Interviewer: Which surface of the target does this nanobody cover?

Designer: A mostly helical face of the ParE toxin from Microbacteriaceae, where hydrophobic side chains lie among polar and acidic ones. Nothing here is measured; structures and binding effects alike are computed predictions.

Interviewer: The target sequence is: MTYRVTYSPEAQQQLTDIFLWVANQRSSEAAERFVLSVYDFCDSLSTFPHRGIARDDLYPEMRTLGFRRRVMIAFIISEREVKIYGVYYGGRDHEGLIKNTLPDGGS

The starting binder is: QLQLVESGGGLVQAGGSMRLSCAASGSSFNDLTGWHRQAPGKQRELVAAIGYGGSSYDDSVKGRFTISRDNTKNTVYLQMNSLKVEDTAVYYCARIKFEDHKIEYYWGQGTQVTVSS

Computed backbone of the complex, before any changes:
């Protein structure tokens, strides 16, 4: 069974912010490669989506999955869809960021 | 349909200044917009970019170039100061979109910047 992987508007914005950050620290080529690697990683959820850690404490049915030590992917699995709600970079407190980007999932 | 029009290029002496403009029609500047340049025989490289979360600059232009935007005019600017001969290139404006599992670039036609010694 294959799931469609989709991205929320907030996740898309986080990818642009990550691109800008990496481009400023390294190069635009490095930023492009990094964002494409995040896309490739998220695409792996299309066939094996029940990965990572269940985080219902943050938001109902939320799961989180780490990538390359500094990236946290927050997503929800539904019928034939995996929706990426967040892409967090830097190893900072992702819990507060996740709550702030979701409706009524804050505090 | 998105259309990007660059203007402001031309000939300038080293040490001089120049401001490039990138006017967009058919969309907003809510996404990432970048200025790229391509010198003869070289690959196109990002010089500066601006998005919601801020801006970035290639190391070769930090402190000399400033990217900015005017959302009321749907226009992004590149202020280039202390120009050097190695800044000579065709400068392209691009909208950079992150969708459908890929990064898409929507380019303008480019404007030539020539810096003479």
């Amino acid at each position: 069974m294959t799931y469609r992987v989709t991205y929320s508007p907030e996740a898309q914005q986080q990818l642009t912010d990550i691109f800008l950050w990496v481009a400023n620290q390294r190069s635009s080529e490095a930023a492009e490669r990094f964002v494409l690697s995040v896309y490739d990683f998220c695409d792996s959820l299309s066939t094996f989506p029940h990965r990572g850690i269940a985080r219902d404490d943050l938001y109902p049915e939320m799961r989180t999955l780490g990538f390359r030590r500094r990236v946290m992917i927050a997503f929800i699995i539904s019928e034939r869809e995996v929706k990426i709600y967040g892409v967090y970079y830097g190893g900072r407190d992702h819990e507060g960021l996740i709550k702030n980007t979701l409706p009524d999932g804050g505090s | 349909q998105l259309q990007l029009v660059e203007s402001g290029g031309g000939l300038v002496q080293a040490g001089g200044s120049m401001r490039l403009s990138c006017a967009a029609s058919g969309s907003s500047f809510n996404d990432l917009t970048g200025w790229h340049r391509q010198a003869p025989g070289k690959q196109r490289e990002l010089v500066a970019a601006i998005g919601y979360g801020g801006s970035s600059y290639d190391d070769s232009v930090k402190g000399r170039f400033t990217i900015s935007r005017d959302n009321t005019k749907n226009t992004v600017y590149l202020q280039m100061n202390s120009l050097k001969v190695e800044d000579t290139a065709v400068y392209y404006c691009a909208r950079i979109k992150f969708e459908d599992h890929k990064i898409e670039y929507y380019w303008g036609q480019g404007t030539q910047v020539t810096v003479s010694s």

Numbering runs sequentially along each chain, without an antibody scheme, and each variant is built on the best design so far, the template. Binder N30 in CDR1 and G51 in CDR2 just graze target Q13 and L20, respectively. Might the N30H, G51W variant be expected to bind more poorly?

Designer: Yes, far poorer binding is expected. No reliable pose emerges. Tryptophan may be too bulky for the space around glycine, but the two substitutions cannot be separated.

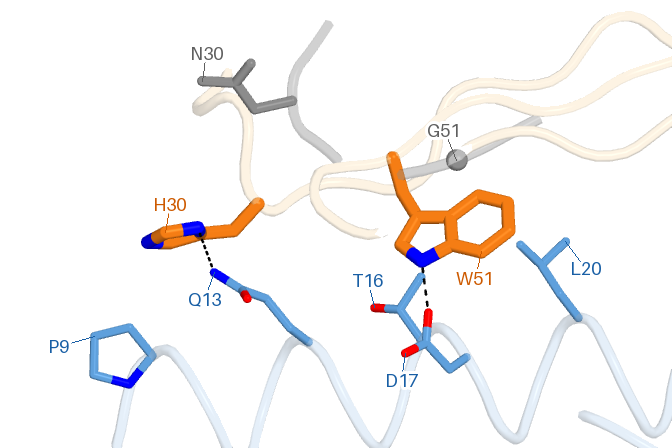
G51W and N30H near target Q13, T16, D17 and L20, with old side chains gray, new ones orange and target residues blue. Throughout, dashed lines are the polar contacts of just the one model drawn; the description keeps to bonds found in a majority of the models.

Interviewer: H101 in the binder's CDR3 rests against target V5 and D43, hydrogen-bonding to D43 and the V5 backbone. Summarise the binding consequence of H101L.

Designer: Reduced binding is predicted. Leucine lies against target Y39 and D43 but makes neither hydrogen bond, which probably matters beside an acidic residue. Elsewhere, binder F98 loses a backbone bond to target Q12, while binder G53 gains one to target D17.

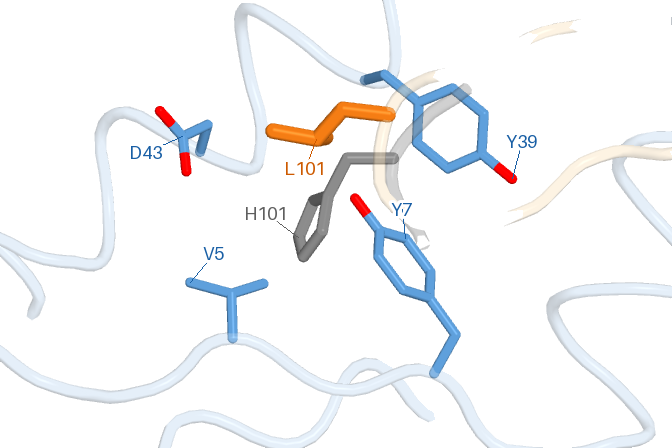
H101L beside target V5, Y7, Y39 and D43.

Interviewer: Also in CDR3, F98 has that Q12 bond and nestles among target L15, T16, F19 and V35, while binder I103 meets target E32, V35 and L36. After F98K and I103F, how well does the nanobody bind?

Designer: Probably far less well, and its placement becomes uncertain. Burying lysine's charge in a hydrophobic patch is likely costly, and phenylalanine may crowd the neighbouring site.

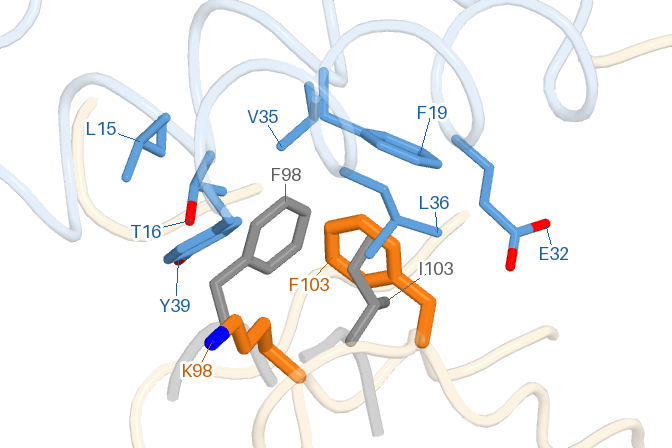
F98K and I103F with target L15, F19, V35 and L36.

Interviewer: Binder Y105, further along CDR3, leans on target E32, as I103 does. Could you check whether I103V with Y105R gives the target a stronger partner than the template?

Designer: No, a weaker one is predicted. Arginine forms a salt bridge with target E32, but valine no longer reaches target V35, and the backbone bond to target Q12 again gives way to one with D17. The charge pair may not repay the lost hydrophobic packing.

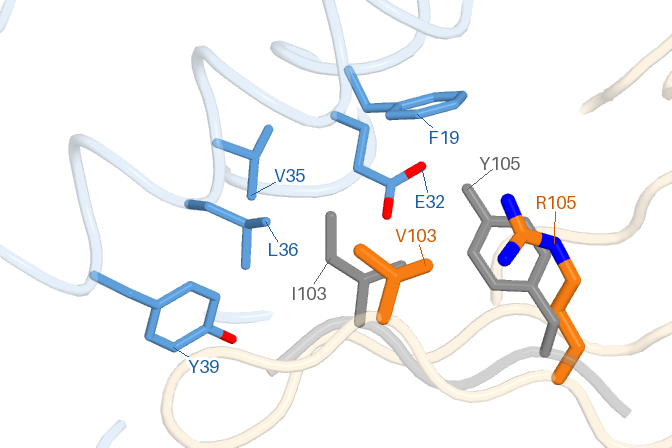
I103V and Y105R with target E32, V35 and L36.

Interviewer: S56 in CDR2 brushes target L20, A23 and N24. Might the S56I variant bind more poorly?

Designer: No, predicted binding is similar, so the template stays. Isoleucine sits more fully against all three, and binder G53 gains a backbone bond to target D17. The contacts do not explain why this brings no benefit.

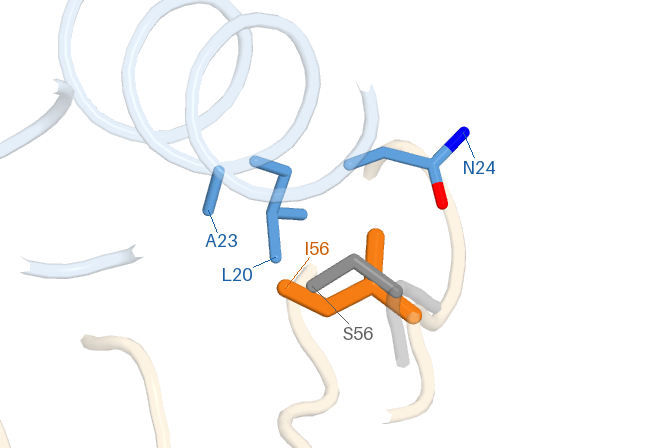
S56I beside target L20, A23 and N24.

Interviewer: G54 in CDR2 skims target L20, and binder Y105 lies against target E32. What is the consequence of G54L with Y105N?

Designer: Reduced binding, by prediction. Leucine reaches target L20 and W21, and the CDR2 backbone gains bonds to target D17. But asparagine finds no lasting contact, framework L46 leaves target S28, and the bond to target Q12 goes. Losing tyrosine's broad ring may outweigh the gains.

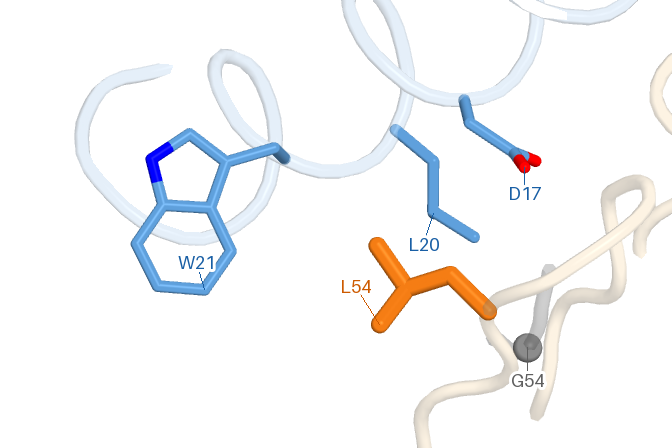
G54L beside target D17, L20 and W21.

Interviewer: Binder H101 bonds to target V5 and D43, and binder I103 covers target E32, V35 and L36. How good is binding after H101K and I103Y?

Designer: It is expected to be much poorer. There is no dependable pose to interpret, though tyrosine may be too large for isoleucine's place on the helix.

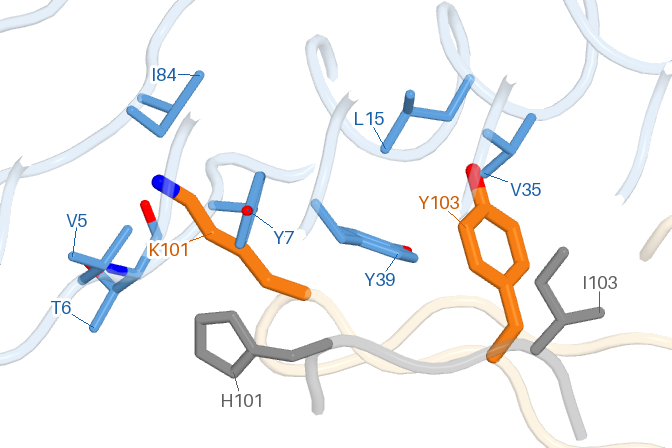
I103Y and H101K, overlaid on the template's pose, near target V5, Y7, V35 and Y39.

Interviewer: Starting from those same two residues and contacts, does H101M with I103K make a stronger partner?

Designer: No, a far weaker one is predicted, again without a trustworthy pose. Lysine would bring charge to target V35 and L36, and methionine is a poor substitute for histidine's hydrogen bonding. Either could be responsible.

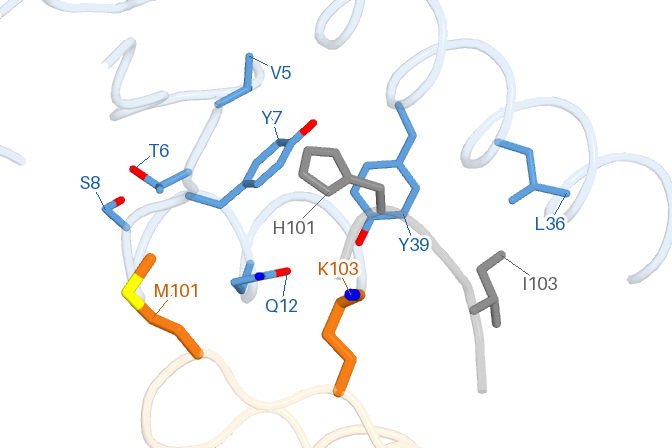
I103K and H101M, overlaid on the template's pose, near target V5, Y7, L36 and Y39.

Interviewer: L32 in CDR1 rests on target F19 and L20, and binder F98 occupies the patch around target L15, F19 and V35. Might L32V with F98E weaken binding?

Designer: Yes, much poorer binding is expected, and no clear docking arrangement remains. Glutamate probably suits that greasy patch badly, and the shorter valine may add to the loss.

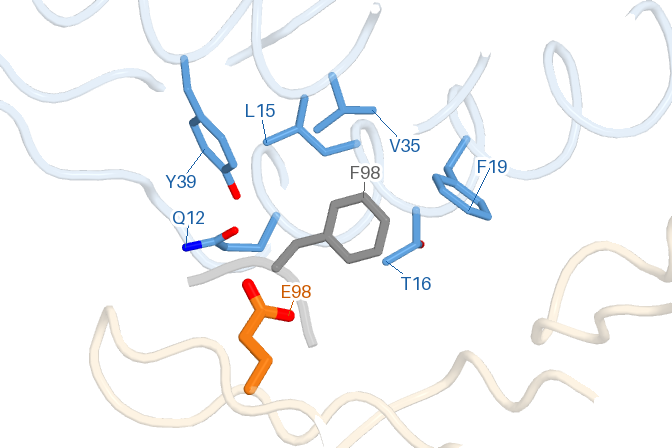
F98E, overlaid on the template's pose, among target L15, T16, F19 and V35.

Interviewer: Binder G51 hardly meets target L20, while binder H101 bonds to target V5 and D43. Summarise the effect of G51N with H101S.

Designer: Enhanced binding is predicted, and both substitutions enter the template. Asparagine hydrogen-bonds to target T16 and D17 and lies against L20. Serine bonds to target Y7 and D43 and touches Y39. Compact polar side chains seem to suit both sites, though neither can take sole credit. The gain comes despite losing binder F98's bond to target Q12.

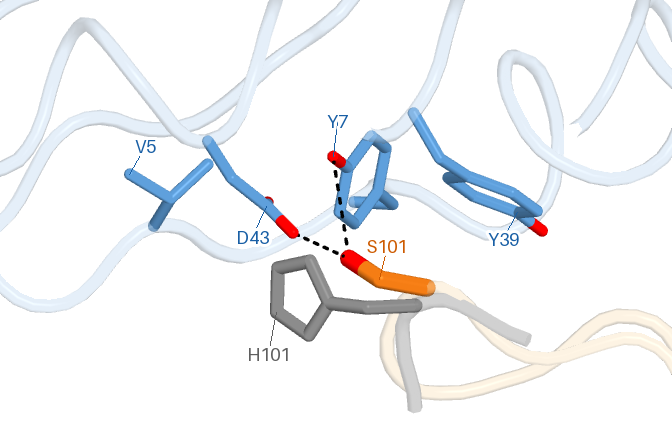
H101S with target V5, Y7, Y39 and D43.

Interviewer: Binder L32 now contacts target T16, F19 and L20, and binder F98 keeps its hydrophobic patch. After L32V and F98L, how well does it bind?

Designer: Far less well, the prediction says. Leucine touches the same residues as phenylalanine, while valine only grazes target T16 and F19. Both side chains shrink, so looser packing around F19 is a plausible cause, even with no charge introduced.

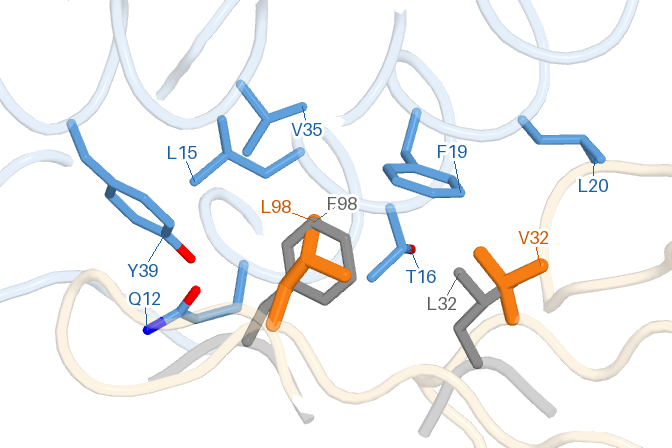
F98L and L32V around target L15, T16, F19, L20 and V35.

Interviewer: Binder S101 bonds to target Y7 and D43, and its neighbour K102 lightly touches target Y39. Could S101Y with K102I give a stronger partner?

Designer: No, a weaker one is expected. Tyrosine bonds to the target V5 backbone and lies against Y39 and D43, isoleucine only skims target L36 and Y39, and binder F98 gains a backbone bond to that tyrosine, Y39. These apparently fail to replace serine's hydrogen bonds.

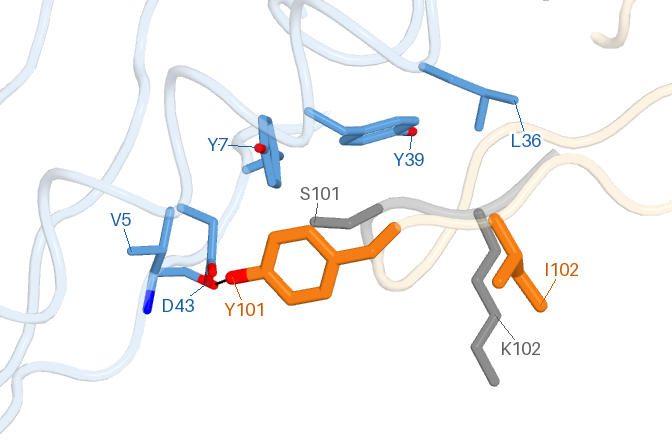
S101Y and K102I near target V5, Y7, L36, Y39 and D43.

Interviewer: In CDR2, A49 scarcely reaches target L20, while binder N51 bonds to target T16 and D17. Might the A49L, N51T variant bind more poorly?

Designer: Yes, poorer binding is expected. Leucine settles against target F19 and L20, but binder L32 loses its hold on that L20, and threonine makes neither of asparagine's bonds. Being polar is probably not enough without the reach and geometry of the amide.

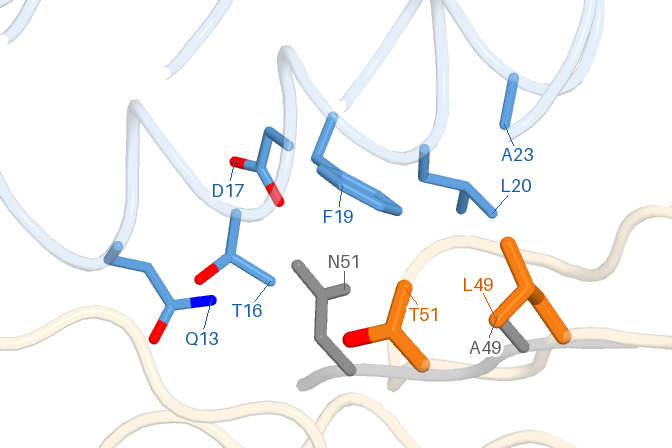
N51T and A49L beside target T16, D17, F19 and L20.

Interviewer: Binder N30 grazes target Q13, and binder S56 now sits against target L20 and N24. How would you summarise N30G with S56A?

Designer: Enhanced predicted binding, making this the template. Glycine still only grazes target Q13, alanine keeps the contact with L20, and binder S55 gains a backbone bond to target N24. Smaller residues may let the loops settle better, though their separate contributions are unknown.

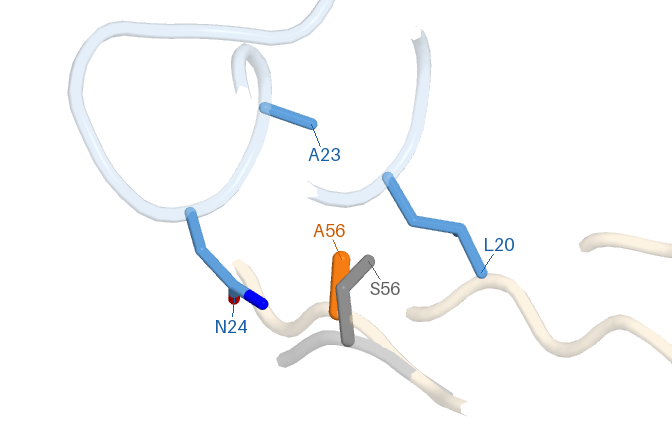
S56A beside target L20, A23 and N24.

Interviewer: G53 in CDR2 has no consistent target contact in this template. After G53R, how well does the nanobody bind?

Designer: Better than before, by prediction, and the substitution is carried forward. Arginine lies along target D17, forms a salt bridge with it, and hydrogen-bonds to target T16 and the Q13 backbone. Binder D31 also gains a bond to target T16, and framework K62 one to the target N24 backbone. This gain belongs to a single substitution, probably because a long, positive side chain can reach the exposed acid.

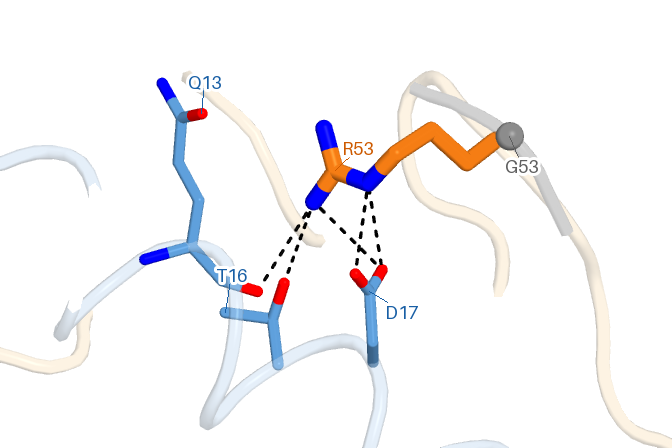
G53R with target Q13, T16 and D17.

Interviewer: D31 in CDR1 has that bond to target T16, and binder S55 its backbone bond to target N24. Does D31I with S55T give a stronger partner than the template?

Designer: No, an equivalent one is predicted, so neither is kept. Isoleucine rests on target Q12, Q13 and T16, and threonine preserves the backbone bond. The new packing may simply offset the loss of aspartate's bond and of binder R53's bonds to target Q13 and T16.

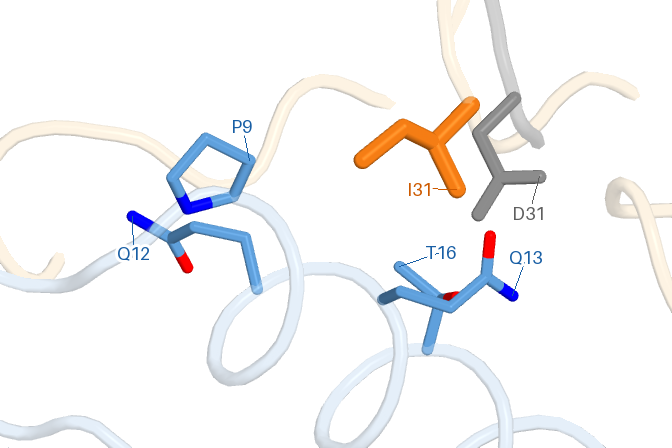
D31I near target P9, Q12, Q13 and T16.

Interviewer: Binder A56 sits on target L20, and D100 in CDR3 just brushes target Q12. Might A56L with D100W bind more poorly?

Designer: Yes, far poorer binding is expected. Leucine keeps target L20, tryptophan meets target T6, and binder F98 adds contact with target Y39. However, binder D31, L46 and R53 lose their respective links to target T16, S28 and the Q13 backbone. The added bulk may shift the binder. Isoleucine is tolerated at position 56 in an earlier template, which casts suspicion on tryptophan without isolating it.

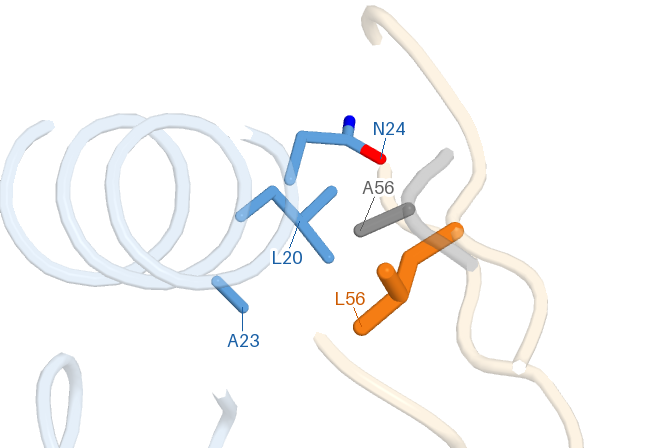
A56L beside target L20, A23 and N24.

Interviewer: Which design is best overall?

Designer: The one carrying N30G, G51N, G53R, S56A and H101S. It is predicted to bind far better than the start, with a confidently modelled interface. Its sequence is: QLQLVESGGGLVQAGGSMRLSCAASGSSFGDLTGWHRQAPGKQRELVAAINYRGSAYDDSVKGRFTISRDNTKNTVYLQMNSLKVEDTAVYYCARIKFEDSKIEYYWGQGTQVTVSS

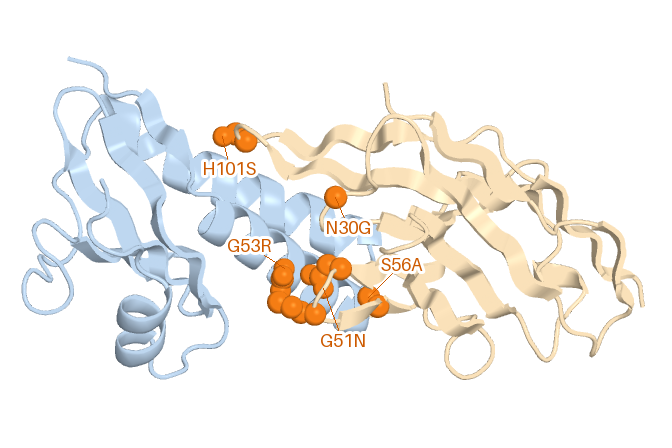
The whole final complex, with the target pale blue, the binder pale orange and side chains that differ from the start as orange spheres.

Interviewer: What does this target want from a binder?

Designer: The predictions favor a hydrophobic centre, with binder L32, F98 and I103 covering target L15, F19, L20, V35 and L36, and binder Y105 beside target E32. Around it they favor well-matched polar groups: asparagine at binder position 51 and arginine at 53 for target T16 and D17, and serine at binder position 101 for target Y7 and D43. Small residues at binder positions 30 and 56 do well together, with the CDR2 backbone bonding to target N24.

They disfavor charging, shrinking or enlarging the central side chains, although that evidence comes entirely from paired substitutions. They also argue against giving up the hydrogen bonds at binder positions 51 and 101, or adding bulk merely to gain contact. What they favor is a snug hydrophobic centre bordered by side chains that reach the target's polar groups.